The starting design is a 77-residue helical minibinder, and its target is a nuclear transport factor 2 family protein from Virgisporangium. All structures and binding effects described here are computed, and none is measured.

Target sequence: MIDPVARHVALFNEGVRTGDLTPWLNTFTDDAVLTFTVASLGDTSTAAGVALGPASGRGEIEAVYKGHPPASEMSLTAGSPADPGAETVFGEFFWVRAPDSGGRFTLHLDGGRTTRIDIELDAPPPTRPQVPDGAD

Starting binder: SEREMVKELLEMFLSMIYQRAKYALEQGKEPEEVYEKYKKEIRETESKVPEKYKEELKPIVDEYIKMLEEMVEEFAQ

Here is the predicted structure of the unmutated complex.
Amino acid sequence: MIDPVARHVALFNEGVRTGDLTPWLNTFTDDAVLTFTVASLGDTSTAAGVALGPASGRGEIEAVYKGHPPASEMSLTAGSPADPGAETVFGEFFWVRAPDSGGRFTLHLDGGRTTRIDIELDAPPPTRPQVPDGAD
Amino acid sequence: SEREMVKELLEMFLSMIYQRAKYALEQGKEPEEVYEKYKKEIRETESKVPEKYKEELKPIVDEYIKMLEEMVEEFAQ
């Protein structure tokens, strides 16, 4: 039985390790929607988070991650239990490379494929340092 | 620092917008429509920058608008 929360994290993490998010992208429908919110800008006068307008379609979702390639694997800390009929599941995580930071995601599913993902991060995600010579 | 975090978020969102615009052009969308749509998204993102950093960070916004314009012009040939 495939647990969609665990699969989401495993495939995202594989994409971080290999540099290829295609297996992760293939879990989405062609017309899937992604929203992306960062909960805080650090400005104490503003409580509202900042959201990127939705990416519509698998190609736009890929373009989002070309704009900010993922630098860290996720470590799942909580999630919806496996439920074969569930149409909405949740996960919470921290970044392996910045474990005091993380976020949560909600997956909307149709026939085991993701039709919508809503991502909320607690802070800006980690970035890779620019390295001139092959070091990882 | 708060300032560096705001700058990082701005650059991240503008880079994501830029890549979505590039994808739209590669899919054959009209260059003028892509320019207007994604310039609007860049300006909306700018509007969310805290007021105390808007003037300082405006050159980053202007750079992304220039990059968008140049890319659109290349596809319009």
């Amino acid at each position: 039985m495939i647990d969609p929360v665990a699969r989401h994290v495993a495939l995202f993490n594989e994409g971080v390790r290999t540099g290829d998010l295609t297996p992760w992208l293939n879990t989405f429908t062609d017309d899937a929607v992604l929203t992306f919110t960062v909960a805080s800008l650090g400005d104490t006068s503003t409580a509202a988070g900042v959201a990127l307008g939705p990416a519509s379609g698998r190609g736009e979702i890929e373009a989002v991650y070309k704009g900010h390639p993922p630098a860290s694997e996720m470590s799942l800390t909580a999630g919806s239990p496996a439920d074969p009929g569930a149409e909405t599941v949740f996960g919470e995580f921290f970044w392996v490379r910045a474990p005091d930071s993380g976020g949560r995601f909600t997956l909307h599913l149709d026939g085991g494929r993701t039709t919508r993902i809503d991502i909320e991060l607690d802070a800006p995600p980690p970035t890779r340092p620019q390295v001139p010579d092959g070091a990882d | 620092s708060e300032r560096e975090m705001v700058k990082e978020l701005l650059e991240m969102f503008l880079s994501m917008i830029y890549q979505r615009a590039k994808y739209a052009l590669e899919q054959g969308k009209e260059p003028e429509e892509v320019y207007e749509k994604y310039k609007k998204e860049i300006r909306e993102t700018e509007s969310k920058v805290p007021e105390k950093y808007k003037e300082e960070l405006k050159p980053i916004v202007d750079e992304y608008i220039k990059m968008l314009e140049e890319m659109v012009e290349e596809f319009a040939q």

The binder lays its first helix across the target. In the middle, its L9, F13 and M16 cover a hydrophobic patch that includes target F36, V38, V50, L52 and V64. Near one end, binder M5 meets target P124. At the other, binder S15, Q19, R20 and Y23 face the target helix running from G59 to G67. Binder K48, on the second helix, reaches the target strand at V50 and A51.

Trial 1 makes R20F and P50R, after which the binder is predicted to hold the target about as tightly as the starting design does. Binder R20 gives up a salt bridge to target E60 and a hydrogen bond to the P54 backbone, while the new ring lies against L52, A55, E60, A63 and V64. Binder R50 loses the proline's contact with target L41. Nonpolar contact may be making up for the lost polar bonds. The starting design remains the best design so far.

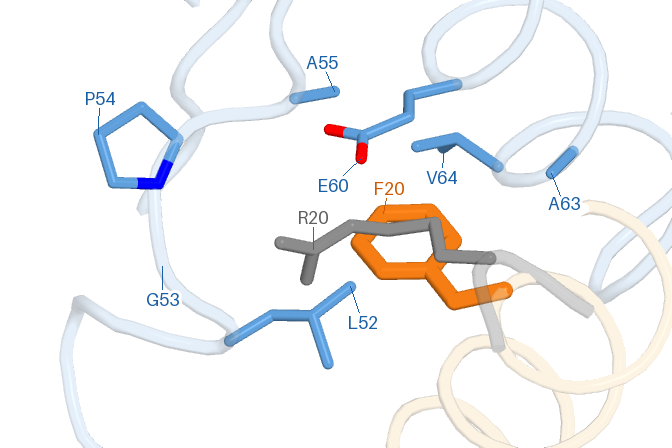
R20F near target L52, A55, E60, A63 and V64, with the old side chain gray, the new one orange and target residues blue. In every panel, a dashed line is a polar contact in that particular model; the text follows the consensus of the predictions, so the two can differ.

Trial 2 evaluates E2D, M16Q and K48R, and predicted binding is weaker. The shorter D2 no longer reaches target G42 and D43, and R48 loses the hydrogen bond to the target A51 backbone. Binder Q16 keeps target F36 and V64 but lets go of L52 and H68. A polar amide probably suits this greasy patch less well than methionine does.

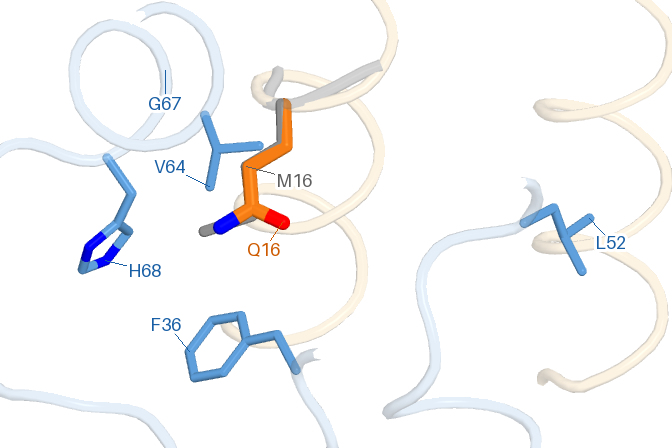
M16Q with target F36, L52, V64, G67 and H68.

Should the binder carry E2A, M12W and R20F, as in trial 3, its predicted affinity falls sharply. No reliable placement emerges, so the new contacts are unknown. R20F was tolerated in trial 1, which casts suspicion on the other two. Alanine cannot make E2's side-chain contacts, and tryptophan may be too bulky for M12's place between target H68 and P125.

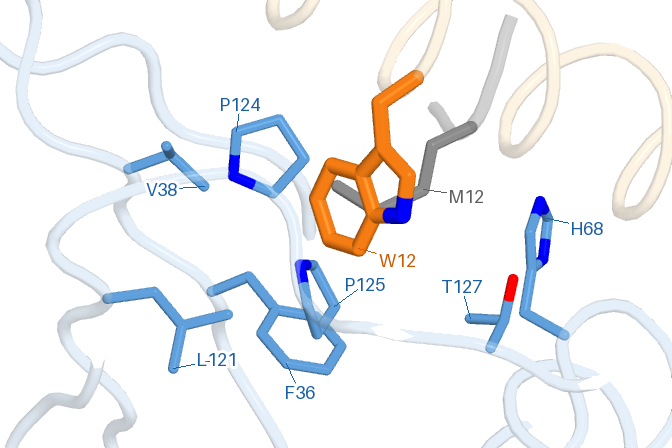
M12W with target F36, H68, L121 and P125 among the surrounding residues.

After S15L, M16T and Y23E in trial 4, the modelled grip is far looser, and the binder's position is again uncertain. Leucine removes the hydroxyl that can bond to the target G67 backbone, and threonine is short for M16's hydrophobic site. Binder E23 would put a negative charge near target E60. Any of these could contribute.

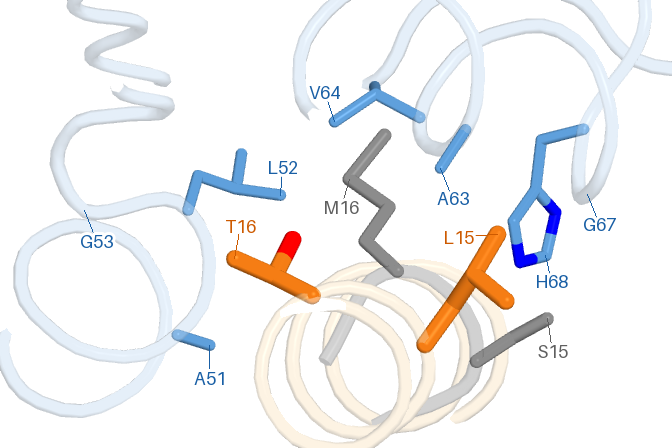
M16T and S15L near target L52, V64, G67 and H68.

Trial 5 tests Y23R and K48R, giving a binder expected to bind much more weakly. The model settles on no dependable arrangement. Binder Y23 had rested on target G59 and E60, and K48 on V50. Arginine at 23 might seem a natural partner for E60, but nothing here shows that pair forming.

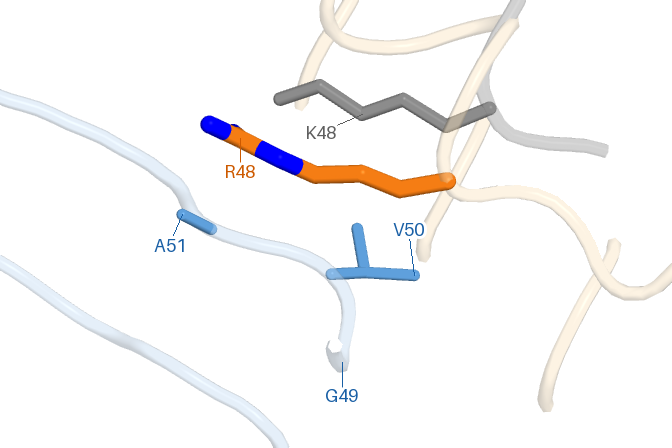
K48R beside target G49, V50 and A51.

With F13M and Y23H in trial 6, computed affinity falls. Binder H23 still lies on target G59 and E60, but M13 keeps only V50, losing F36 and L52. Binder M5 also comes away from target P124. A flexible methionine seems unable to span the patch as the broad ring does.

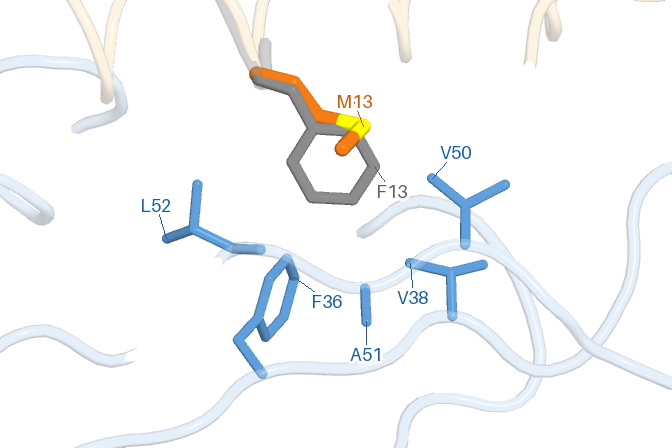
F13M with target F36, V38, V50, A51 and L52.

Trial 7 brings Q19N, R20F and K48M, and the predicted hold is far looser. There is no trustworthy structure to explain why. Asparagine shortens a side chain that lay along target A63, K66 and G67, and methionine removes the amine available to bond with the target A51 backbone.

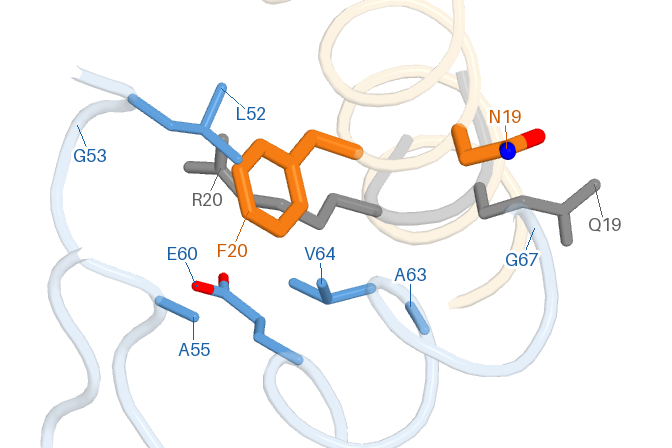
R20F and Q19N near target L52, E60, A63, V64 and G67.

Trial 8 evaluates M5F, L9I and M16Q, and this binder is predicted to bind far more weakly. Binder F5 adds target A123 to its contact with P124, I9 keeps the leucine's partners, and Q16 trades target H68 for G67. These small changes do not explain so large a drop. Burying glutamine against target F36, L52 and V64 is a plausible cost, as in trial 2.

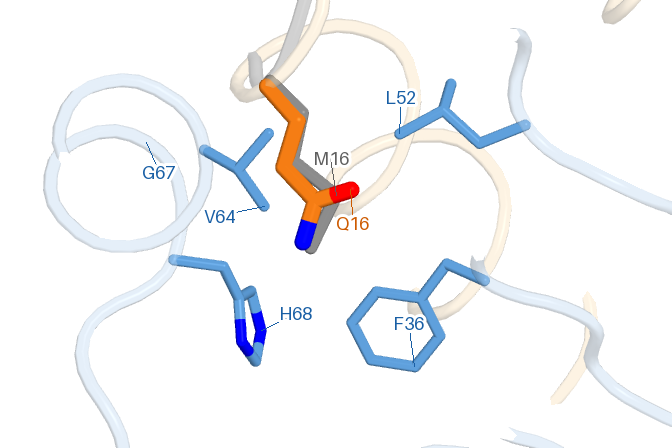
M16Q among target F36, L52, V64, G67 and H68.

Should the binder carry S15G, R20L and F75Y, the mutations of trial 9, its predicted affinity rises. Binder G15 loses the hydrogen bond to target G67 and now only grazes it. Binder L20 rests on target E60 and V64 without the arginine's polar bonds, and Y75 stays clear of the target. Binder F13 gains target A51 as K48 loses its bond there. Less bulk facing the target helix may let the binder seat better, though no single mutation can be credited. This becomes the best design so far, and all three mutations carry forward.

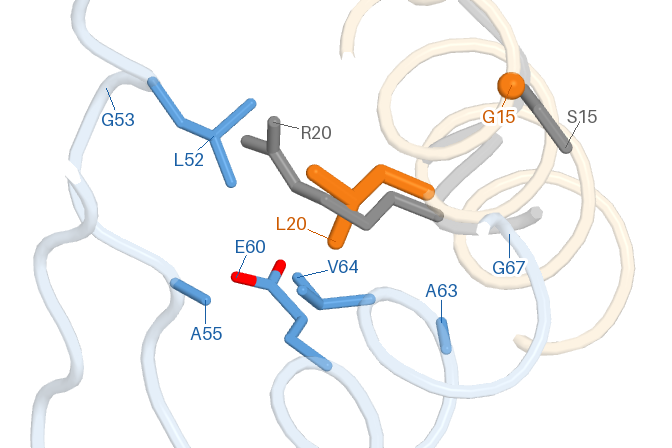
R20L and S15G near target L52, E60, A63, V64 and G67.

After L9V and P50E in trial 10, the binder is expected to hold on about as tightly as the best design so far. Binder V9 keeps the contacts that L9 makes in that design, with target V38, V50 and P124. Binder E50 gains a hydrogen bond to target T44, but the pair brings no net benefit and is not kept.

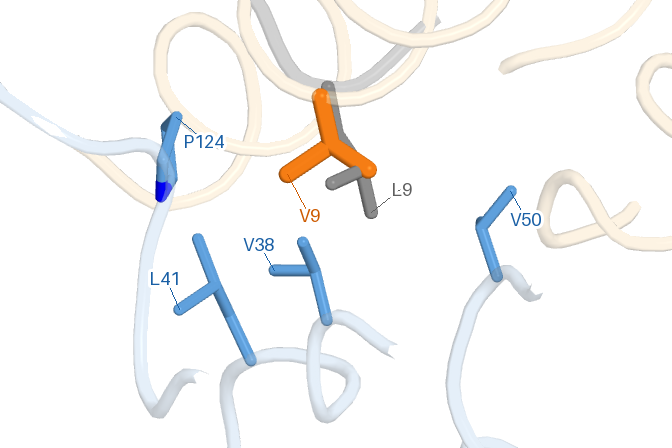
L9V with target V38, L41, V50 and P124.

Trial 11 tests F13L and L20E, and computed binding is much weaker, with no credible placement on the target. Leucine is smaller than the ring that reached target F36, V38, V50, A51 and L52. Binder E20 would sit against target E60, so like charges may add to the loss.

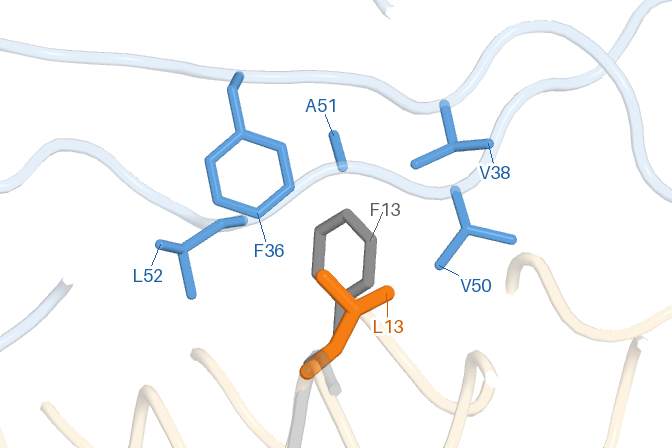
F13L with target F36, V38, V50, A51 and L52.

With E8Q and L20R in trial 12, predicted affinity falls steeply. Binder Q8 draws back from target P124. The restored R20 forms its salt bridge with target E60 again and still touches V64, yet this does not rescue the design. An exposed salt bridge often gains little, because both charges must shed water. The result hints that leucine is the better fit, but E8Q may share the blame.

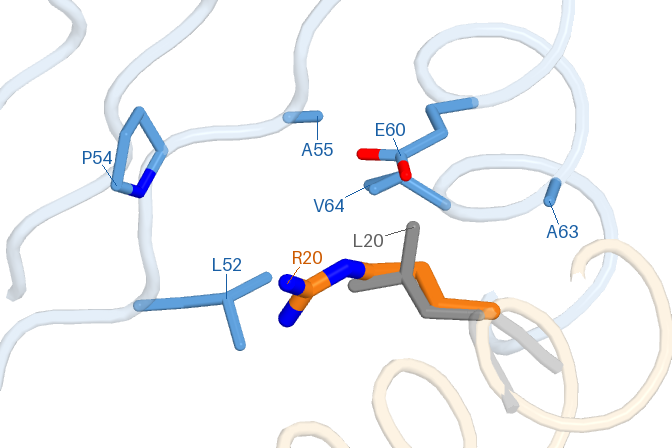
L20R near target L52, P54, E60 and V64.

Trial 13 makes Q19G and T45I, after which the modelled hold is tighter. Binder G19 gives up most of the glutamine's contact with target A63, K66 and G67. On the second helix, I45 reaches target V50, where threonine had no lasting contact. Along the first helix, M5 gains target P125, V6 gains P124 and M12 trades F36 and P125 for L121, while L9 loses V38. Extra nonpolar cover for V50 and more room beside the target helix could each help. Both mutations carry forward in the new best design so far.

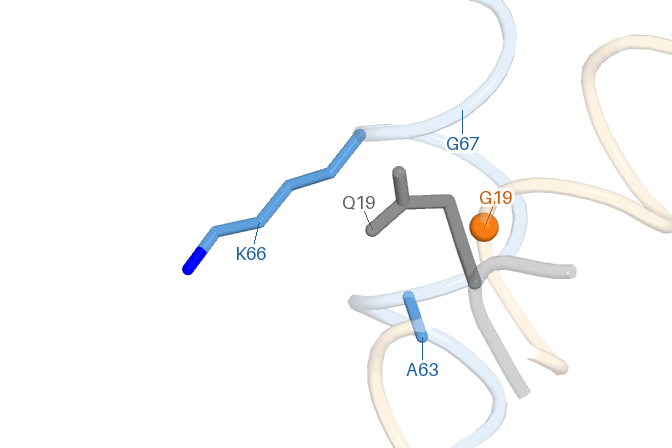
Q19G beside target A63, K66 and G67.

Trial 14 evaluates E2R and F13L, and the binder is predicted to bind more weakly. Binder R2 bonds to the target G42 backbone in place of the glutamate's bonds to D43 and T127. Binder L13 loses target F36 and V38 and only brushes V50 and L52. As with methionine in trial 6, the replacement appears to leave the patch underfilled.

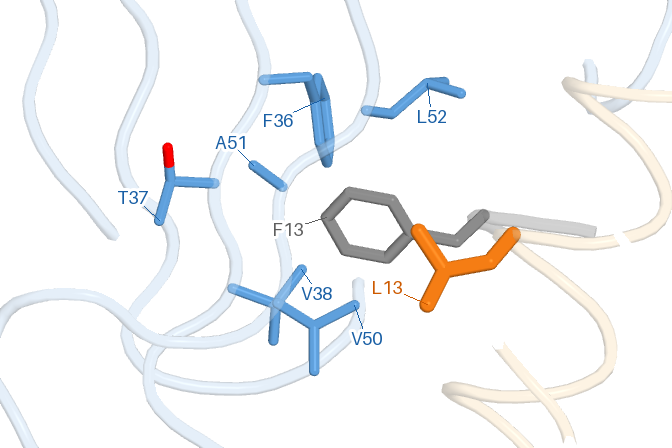
F13L near target F36, V38, V50 and L52.

Should the binder carry F13R and K48F, as in trial 15, its expected affinity drops a long way. Binder R13 keeps only target L52 and brings a charge to a nonpolar surface. Binder F48 loses both target V50 and the lysine's hydrogen bond to the G49 backbone. The whole binder shifts, and its M5, V6 and L9 lose contacts with target P124 and P125.

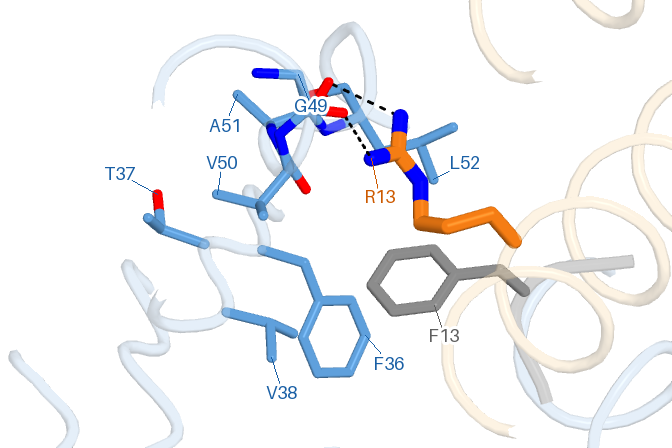
F13R near target F36, V38, V50 and L52.

After L9M, E11T and M16L in trial 16, the predicted grip is far looser. The binder moves, and its M9 leaves target L121 and P124 for V50 while keeping L41. Binder M5 and V6 also leave the target prolines for L41. Binder T11 makes no lasting contact, and L16 keeps the methionine's partners and adds target H68. The slip away from the proline loop is a likelier cause than lost contact at position 16.

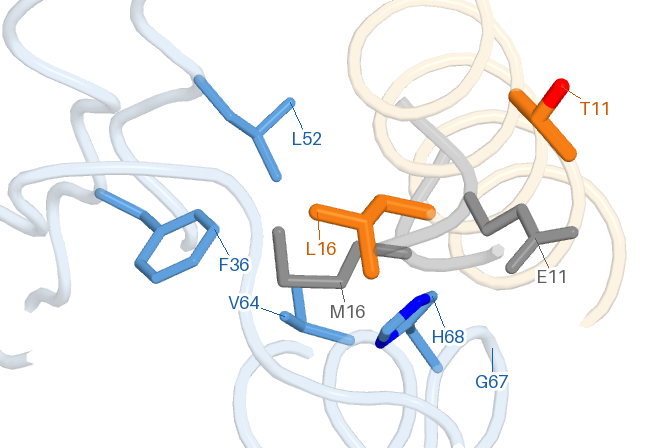
M16L and E11T with target F36, L52, V64, G67 and H68.

Trial 17 tests G15R, I17F and L20N. Computed binding is much weaker, and the binder cannot be placed with confidence. Arginine adds bulk where glycine skimmed target G67 and H68, and phenylalanine enlarges a residue at the edge of target L52. Asparagine makes the contact with target V64 polar. Crowding or lost hydrophobic contact could account for the result.

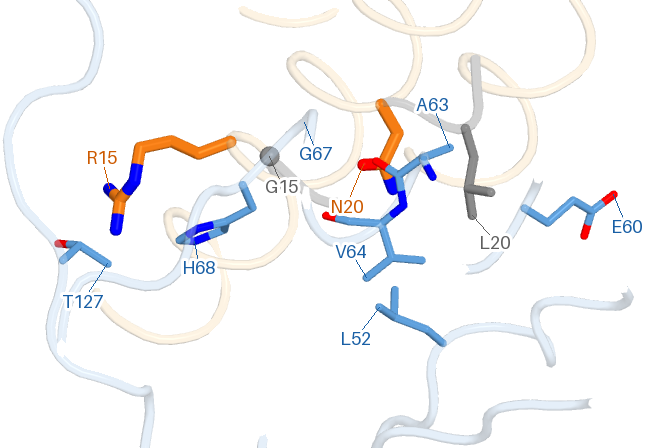
L20N and G15R near target E60, V64, G67 and H68.

With E11K, K48Y and Y53F in trial 18, predicted affinity falls. Binder K11 stays at the fringe of target H68, and F53 loses a faint contact with target T127. Binder Y48 lies on target L41 and V50 but lacks the bond to the G49 backbone. Binder F13 also loses target F36, and M5 and V6 lose proline contacts. Gains elsewhere, such as binder L9 on target V38, apparently do not compensate.

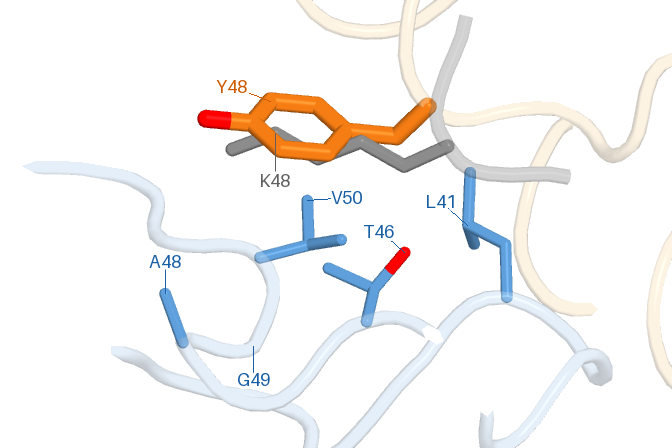
K48Y with target L41, T46, A48, G49 and V50.

The best design overall is that of trial 13, carrying S15G, Q19G, R20L, T45I and F75Y. It is predicted to bind far better than the starting design, and its interface is modelled with confidence.

Final binder: SEREMVKELLEMFLGMIYGLAKYALEQGKEPEEVYEKYKKEIREIESKVPEKYKEELKPIVDEYIKMLEEMVEEYAQ

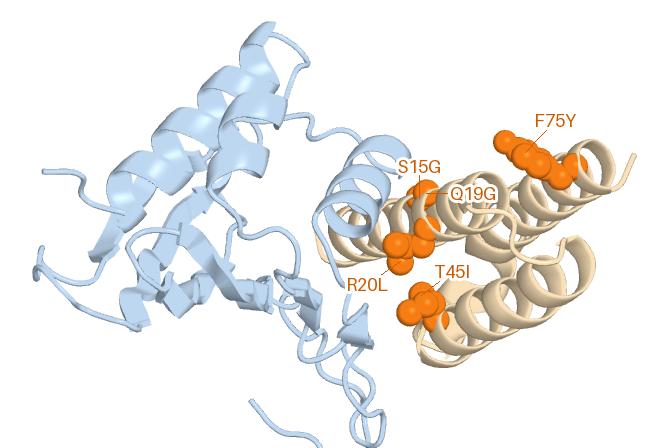
The final complex, with the target pale blue, the binder pale orange and side chains that differ from the start as orange spheres.

The predictions favor a binder that covers the target's hydrophobic patch with an aromatic F13 and a flexible, nonpolar M16, with I45 adding cover at target V50. Every design that replaces F13 or M16 fares worse, although always alongside other mutations. Binder M5, V6, L9 and M12 supply nonpolar contact around target L121, P124, P125 and H68, and valine is tolerated at 9 in the one pairing tried.

Facing the target helix, the favored combination is glycine at binder positions 15 and 19, leucine at 20 and tyrosine at 23. At the edges, binder E2 bonds to target D43 and T127, and binder K48 lies across target V50 while bonding to the nearby backbone. No design that replaces either keeps pace. The predictions argue against polar or charged side chains in the central patch, added bulk at 12 or 15, and acidic residues facing target E60. They give no reason to prefer a salt bridge with E60 over nonpolar contact at position 20.